A helical protein surface rich in carboxylates, with leucine, isoleucine and tyrosine side chains set among them, poses a mixed chemical problem: a partner has to cover the nonpolar patches without stranding charged groups away from water. The target here was such a protein, the diversity-generating retroelement protein Avd from Selenomonadales, and the starting design was a helical minibinder of 71 residues.

Target sequence: MTTTRSELFGNAKNPLILQTKFEEIQAYTHDALWQFPKKERFLLCAQIRETVEAAMHEIIRFRMKYYKKTSLQDLDIEIEYLRTLVREAHKQKYISTGKRMEWIAHLDEAGRIVGGLKKYYASKAADGKQGG

Starting binder sequence: MSEKLKVVVRILAAMANTITNERSRKKLVKILMRYLGFTEKQANEIIDRILKLPGKKSPEEVEKIIEEFMQ

Co-folded model of the target and the binder:
Amino acid sequence: MTTTRSELFGNAKNPLILQTKFEEIQAYTHDALWQFPKKERFLLCAQIRETVEAAMHEIIRFRMKYYKKTSLQDLDIEIEYLRTLVREAHKQKYISTGKRMEWIAHLDEAGRIVGGLKKYYASKAADGKQGG
Amino acid sequence: MSEKLKVVVRILAAMANTITNERSRKKLVKILMRYLGFTEKQANEIIDRILKLPGKKSPEEVEKIIEEFMQ
């Protein structure tokens, strides 16, 4: 799914796109972690799961209409943590290069959605309106 | 401990090369506390030292800093 500029700016009326994308990432992550070695269950796997959950929490905060800009900034950080952890999993050979590329593509799409929203709410603040 | 240290070192090095704000800093502090057992004060000092490294932070340099606090 490719997110256009028009779709990003229309997301103020349909906040489900960001949440839906992260639900896809959560499902993808759940399946991908199945392959990780047992020794990583409470280390790398746990850190990846916790980061996905932290991102979902920030999406909830974003939807509550308070602190929109902060929630998007924090979500962007969680996405970058996820990219870092996915690259580490690939370095350790827990996932194939194809799997890494696919997982990163999901995260990059989420990042583009967040980036568009950050610009949208920055524009609203400059116009004297508070989006959050 | 050696496996935990390896994971933490790789994560910290990678993130320190990209992360500069207070929220991302707090996340790295929590990683040090949870996985390596440092106090919040120690973890903050470790992160300060890592962020002051010149240029790209290598896992080797990060590990050296962390090992100083494990004495």
């Amino acid at each position: 799914m490719t997110t256009t500029r028009s779709e990003l700016f229309g997301n103020a009326k349909n906040p489900l796109i960001l949440q839906t994308k992260f639900e896809e990432i959560q499902a993808y992550t759940h399946d991908a972690l199945w392959q990780f070695p047992k020794k990583e269950r409470f280390l790398l796997c746990a850190q990846i799961r916790e980061t996905v959950e932290a991102a979902m929490h920030e999406i909830i905060r974003f939807r509550m209409k308070y602190y929109k800009k902060t929630s998007l900034q924090d979500l962007d950080i969680e996405i970058e943590y996820l990219r870092t952890l996915v690259r580490e999993a690939h370095k350790q050979k827990y996932i194939s290069t194809g799997k890494r590329m696919e997982w990163i593509a999901h995260l990059d799409e989420a990042g583009r959605i967040v980036g568009g929203l950050k610009k949208y709410y920055a524009s609203k603040a400059a116009d004297g309106k508070q989006g959050g | 401990m050696s496996e935990k240290l390896k994971v933490v070192v790789r994560i910290l090095a990678a993130m320190a090369n990209t992360i500069t704000n207070e929220r991302s800093r707090k996340k790295l502090v929590k990683i040090l506390m949870r996985y390596l057992g440092f106090t919040e004060k120690q973890a903050n000092e470790i992160i300060d030292r890592i962020l002051k490294l010149p240029g790209k932070k290598s896992p080797e340099e990060v590990e050296k800093i962390i090992e100083e606090f494990m004495q």

Nothing was measured: every structure was modelled, and every effect on binding was a computational judgment of the predicted interface. All replacements were in the binder. The starting design, which had no reliable placement on the target, served as the initial running best.

Candidate 1, V7I+L28V+R34M, ranked worse than the start. It resized an aliphatic side chain in each of binder helices 1 and 2 and removed a positive charge from helix 2. Neither design docked convincingly, so contacts could not explain the loss.

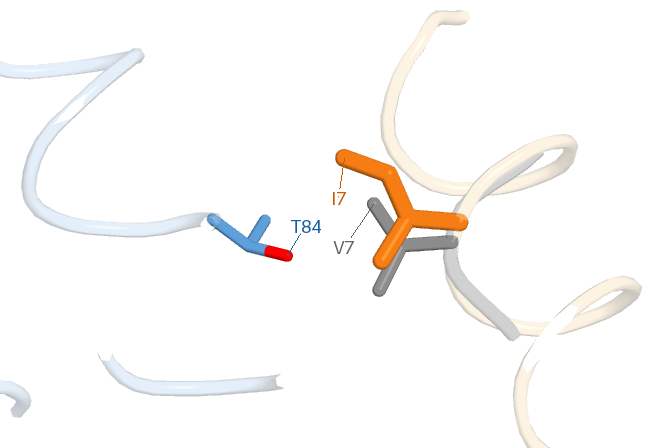
V7I near target T84, with the old binder laid onto the new pose; in close-ups the old side chain is gray, the new one orange and target residues blue. Each close-up shows one of several predicted models, with close polar atoms joined by dashes; the discussion ignores those that don't recur across predictions.

Candidate 2, R10N, was predicted to weaken binding. A long cationic side chain in helix 1 became a short neutral amide, and the binder's placement stayed uncertain.

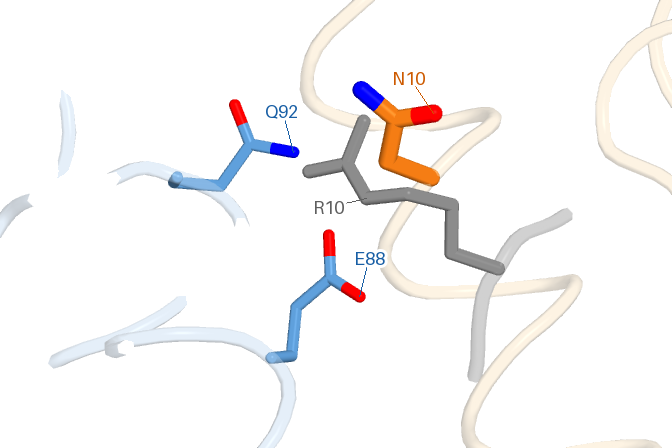
R10N with target E88 and Q92.

For candidate 3, N21M+R23H+K27F, predicted affinity was lower. A loop amide became nonpolar, and two basic residues of helix 2 gave way to rings. Losing positive charge may have hurt against an acidic surface, but no dependable contacts supported that reading.

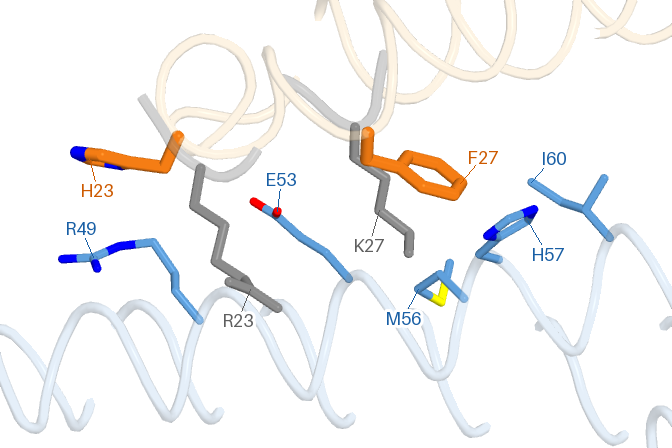
R23H and K27F with target R49, E53, M56, H57 and I60, the old binder laid onto the new pose.

Candidate 4, T18K, ranked worse. It added a lysine to helix 1 without settling the pose, so extra positive charge was evidently not sufficient in itself.

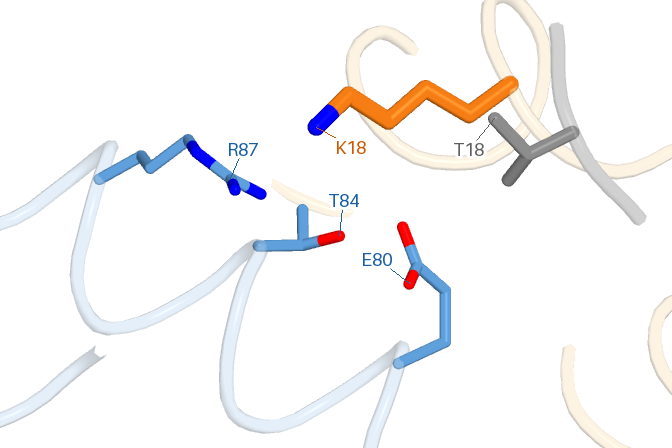
T18K with target E80, T84 and R87.

Candidate 5, K27R, left predicted binding about the same. The replacement conserved the charge on helix 2, the docking remained unresolved, and lysine was retained.

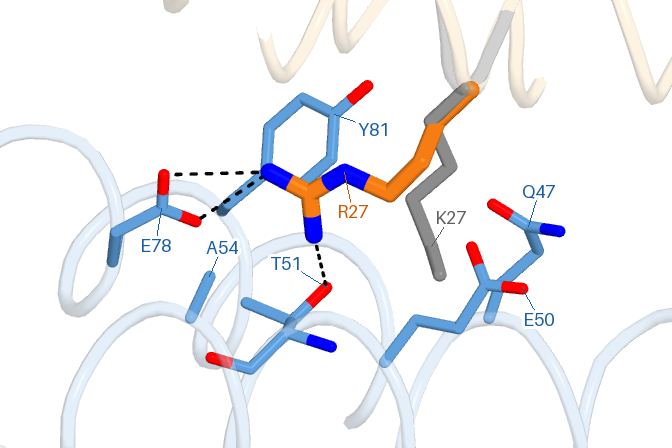
K27R with target Q47, E50, E78 and Y81, the old binder laid onto the new pose.

Candidate 6, K27Y, was predicted to bind more weakly. No contacts could be trusted, but the contrast with arginine suggested that binder position 27 preferred a cation to an aromatic ring.

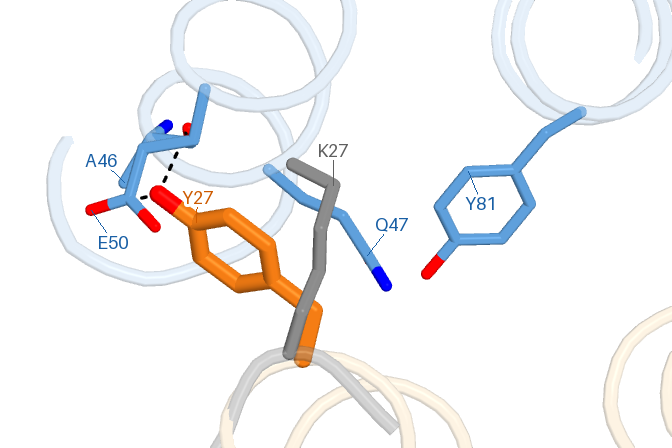
K27Y with target A46, Q47, E50 and Y81, the old binder laid onto the new pose.

Candidate 7, K4V+R23W+K27Y, ranked worse than the start. It removed three positive charges across helices 1 and 2 and again gave no clear binding mode. Since K27Y had been unfavorable alone, the other two replacements could not be judged.

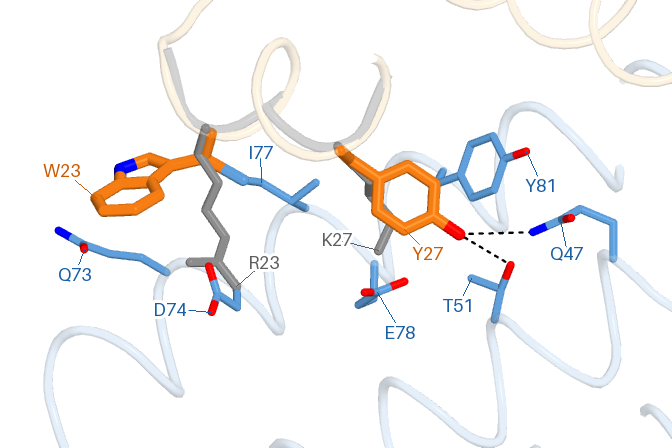
R23W and K27Y with target Q47, D74, I77, E78 and Y81, the old binder laid onto the new pose.

Candidate 8, V7I alone, was predicted to strengthen binding and became the running best. The binder now took a defined position, in which I7 of helix 1 grazed target E40. The added methylene may have improved the fit, though so light a contact hardly explained the gain. The loss in candidate 1 now pointed to L28V, R34M or both.

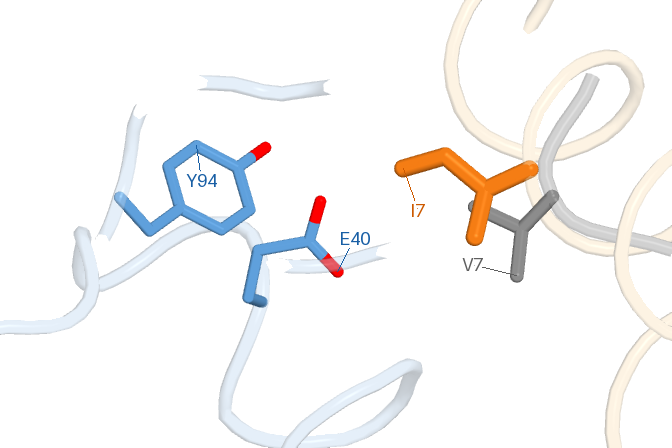
V7I with target E40 and Y94.

Candidate 9, A14G on the V7I background, ranked far worse. Binder A14 had only brushed target T84, yet with glycine the defined pose was lost. Glycine favors helices much less than alanine does, so a loosened helix 1 was a plausible cause.

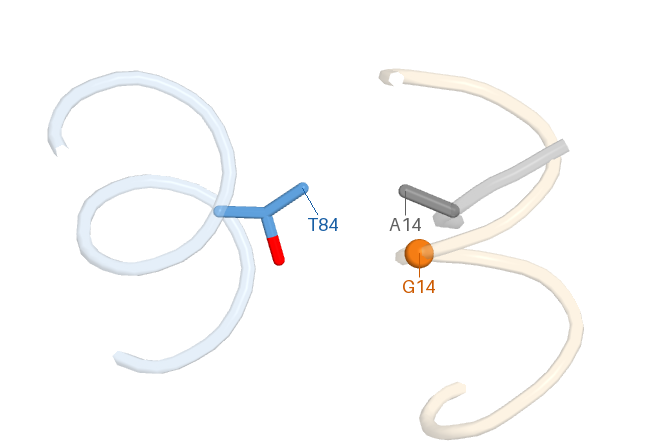
A14G with target T84.

Candidate 10, R10N+I31L+I47L, was predicted to bind far more tightly, and all three replacements joined V7I in the running best. Binder R10 had lain against target E88 in a salt bridge; N10 kept the packing and made a hydrogen bond instead. In helix 2, I31 had rested on target Q47, whereas L31 only skimmed target Q47 and Y81. Binder position 47, in helix 3, made no lasting target contact in either form.

Elsewhere, binder I7 settled against target E88 and Q92, and binder E3 came close to the like charge of target E40. The shorter N10 may have let helix 1 sit closer, or the leucines may have adjusted the fold. No single replacement could take the credit, particularly as R10N alone had ranked worse on the starting design.

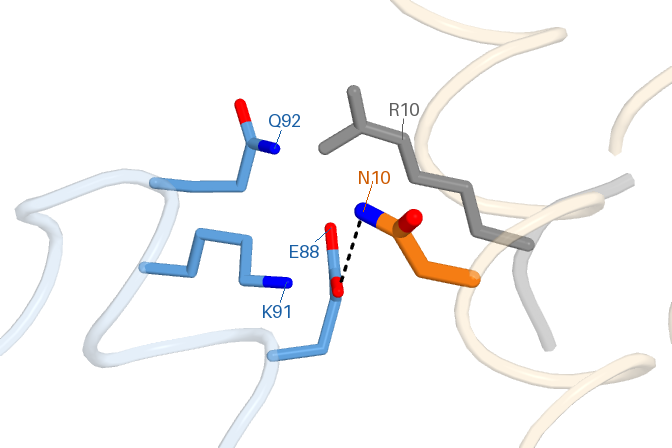
R10N with target E88, K91 and Q92.

With candidate 11, A14G+T18K+L36F, predicted affinity was far lower. Binder A14 had lightly touched target T84, while T18 in helix 1 and L36 in helix 2 had no persistent target partners. The variant could not be placed reliably. Both A14G and T18K had been unfavorable separately, which left the effect of L36F unknown.

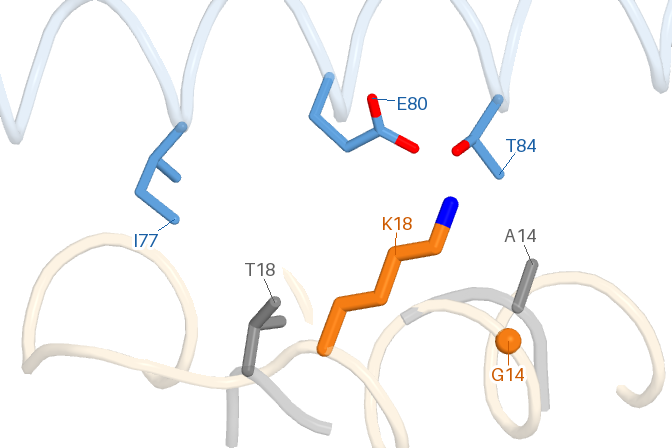
A14G and T18K with target I77, E80 and T84, the variant laid onto the earlier design's pose.

Candidate 12, E3Q, was predicted to boost binding and was carried forward. Near the start of helix 1, E3 had formed a salt bridge with target K39 but also sat beside target E40. Q3 hydrogen-bonded to target K39, Q92 and Y94. The neutral amide, similar in size and able both to donate and to accept hydrogen bonds, probably relieved the repulsion while satisfying this mixed polar patch.

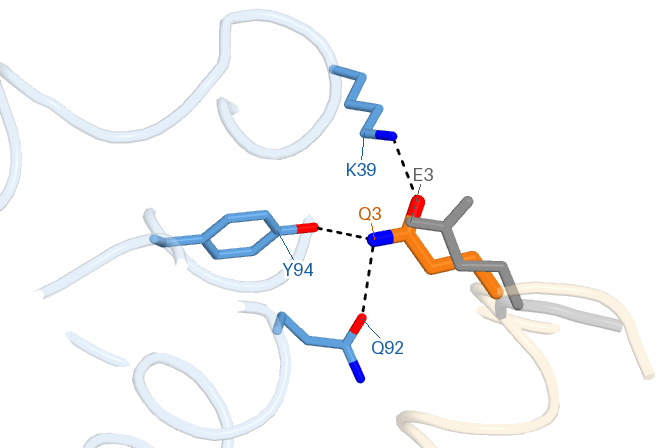
E3Q with target K39, Q92 and Y94.

Candidate 13, I7Y, ranked far worse than the running best. Binder I7 had nestled against target E88 and Q92; Y7 lay against target L44 and E88 and hydrogen-bonded to Q47. Binder I11 lost its packing with target L85, and binder Y35 traded its hydrogen bond to target E40 for bonding and packing with Q47. The large ring apparently disturbed neighboring contacts that were worth more than the new ones.

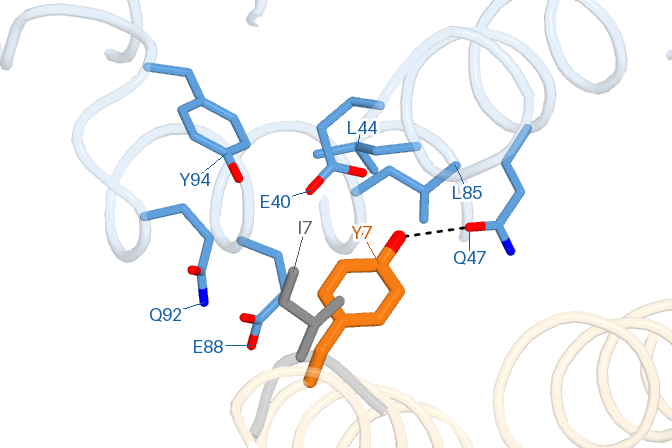
I7Y with target E40, L44, Q47, L85, E88 and Q92.

Candidate 14, L28F, was predicted to diminish binding sharply. L28 in helix 2 had made only glancing contact with target Y81, and with phenylalanine the docking became uncertain. That contact did not explain so large a loss; the rigid ring may have crowded the interface or the binder's own core.

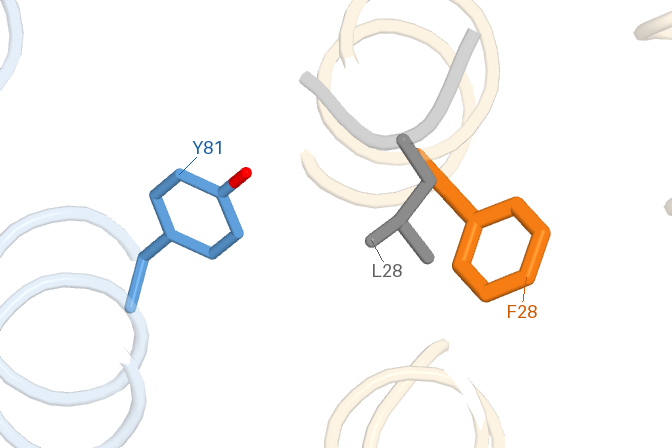
L28F with target Y81, the variant laid onto the earlier design's pose.

Candidate 15, Q3E+K4Y+R23Y, was predicted to bind far more weakly. It undid the favorable glutamine, replaced a lysine that had just reached target L43, and removed the helix 2 arginine that had lain across target I77 and formed salt bridges with E58, D74 and E78. No credible pose remained. Each replacement made the binder more negative, which probably suited this acidic site poorly, but their shares could not be separated.

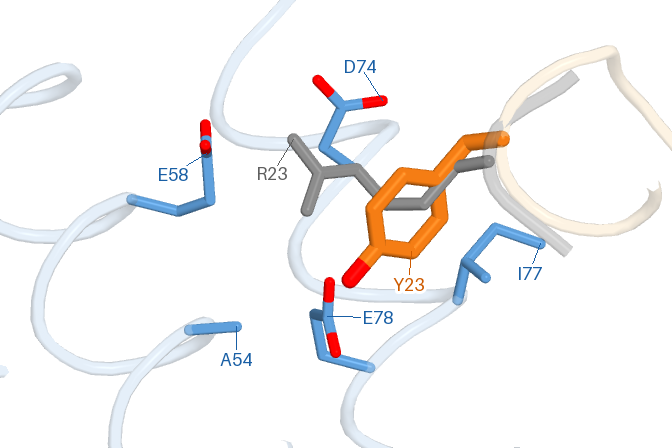
R23Y with target E58, D74, I77 and E78, the variant laid onto the earlier design's pose.

Candidate 16, R23M, ranked worse. Methionine still lay against target D74, I77 and E78, but it lost contact with E58 and could form none of the salt bridges. Binder T18 and I19 gained packing with target E80, and I19 also with target I77, while binder M15 lost its contact with E80. A long nonpolar chain thus seemed an incomplete substitute for arginine's charge.

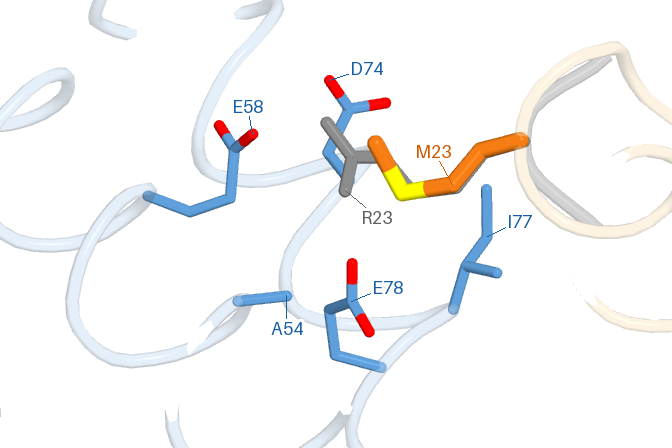
R23M with target E58, D74, I77 and E78.

For candidate 17, I7V+I11A+R34E, predicted affinity fell steeply. Two helix 1 side chains shrank: I7, which had contacted target E88 and Q92, and I11, which had covered target T84, L85 and E88. In helix 2, a carboxylate replaced the arginine paired with target E50. The binder no longer had a dependable placement. Lost packing and charge repulsion were both plausible causes, and neither was isolated here.

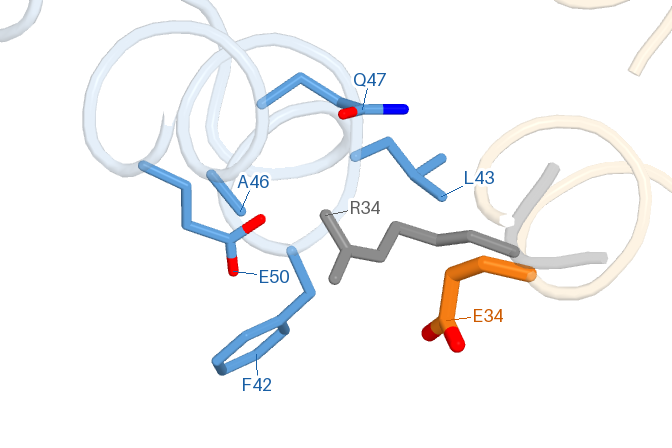
R34E with target F42, L43, A46, Q47 and E50, the variant laid onto the earlier design's pose.

Candidate 18, A14G on the current running best, was predicted to weaken binding. Alanine's faint contact with target T84 disappeared, although the binder kept a defined pose. The penalty was smaller than in candidate 9, perhaps because the improved interface better tolerated a more flexible helix.

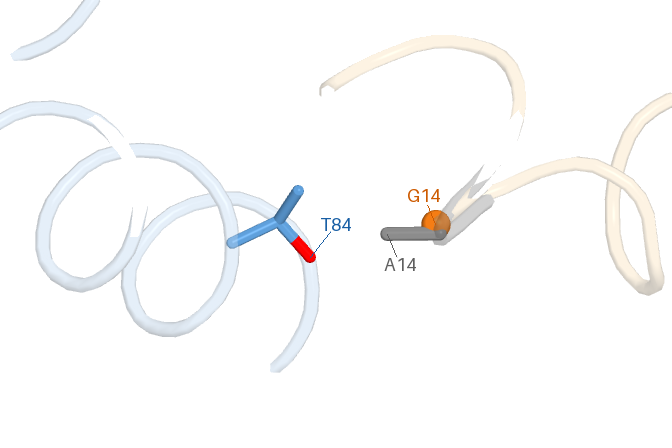
A14G beside target T84.

The overall best was candidate 12, which carried E3Q+V7I+R10N+I31L+I47L. It ranked far better than the start, and its interface was predicted with confidence.

Final binder sequence: MSQKLKIVVNILAAMANTITNERSRKKLVKLLMRYLGFTEKQANEILDRILKLPGKKSPEEVEKIIEEFMQ

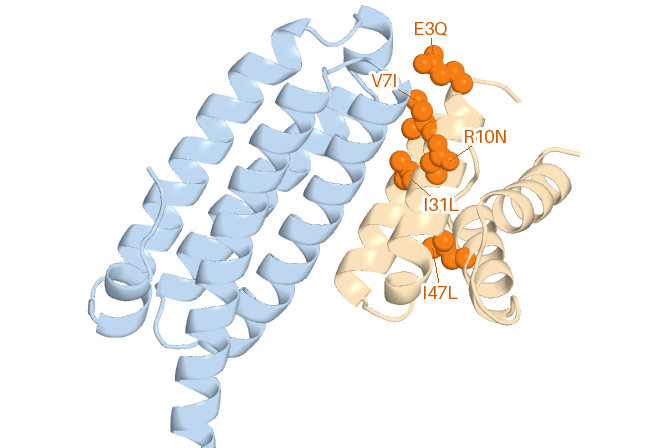
The whole final complex, with the target pale blue, the binder pale orange and the side chains that differ from the start as orange spheres.

Taken together, the predictions favored a binder whose two contact helices offered different chemistry. On helix 1, they favored neutral amides and medium-sized nonpolar side chains: Q3 for target K39, Q92 and Y94; I7 for target E88 and Q92; and N10, accepted together with L31 and L47, for target E88. Binder I11 and M15 extended the packing over target E80, Y81, T84 and L85, although neither was varied alone.

On helix 2, the favored design set cations opposite the target's acids: R23 at the E58, D74 and E78 cluster, K27 at E78 and along the Y81 ring, and R34 at E50. Binder N21 and S24 covered target I77, while binder Y35 rested on target L43 and hydrogen-bonded to E40 and the L44 backbone. The roles of these three and of R34 were read from the modelled structure, without single replacements to confirm them.

The predictions argued against removing the positive charges from helix 2, placing an acid at binder position 3 beside target E40, putting glycine at binder position 14, or fitting aromatic rings into binder positions 7 and 28.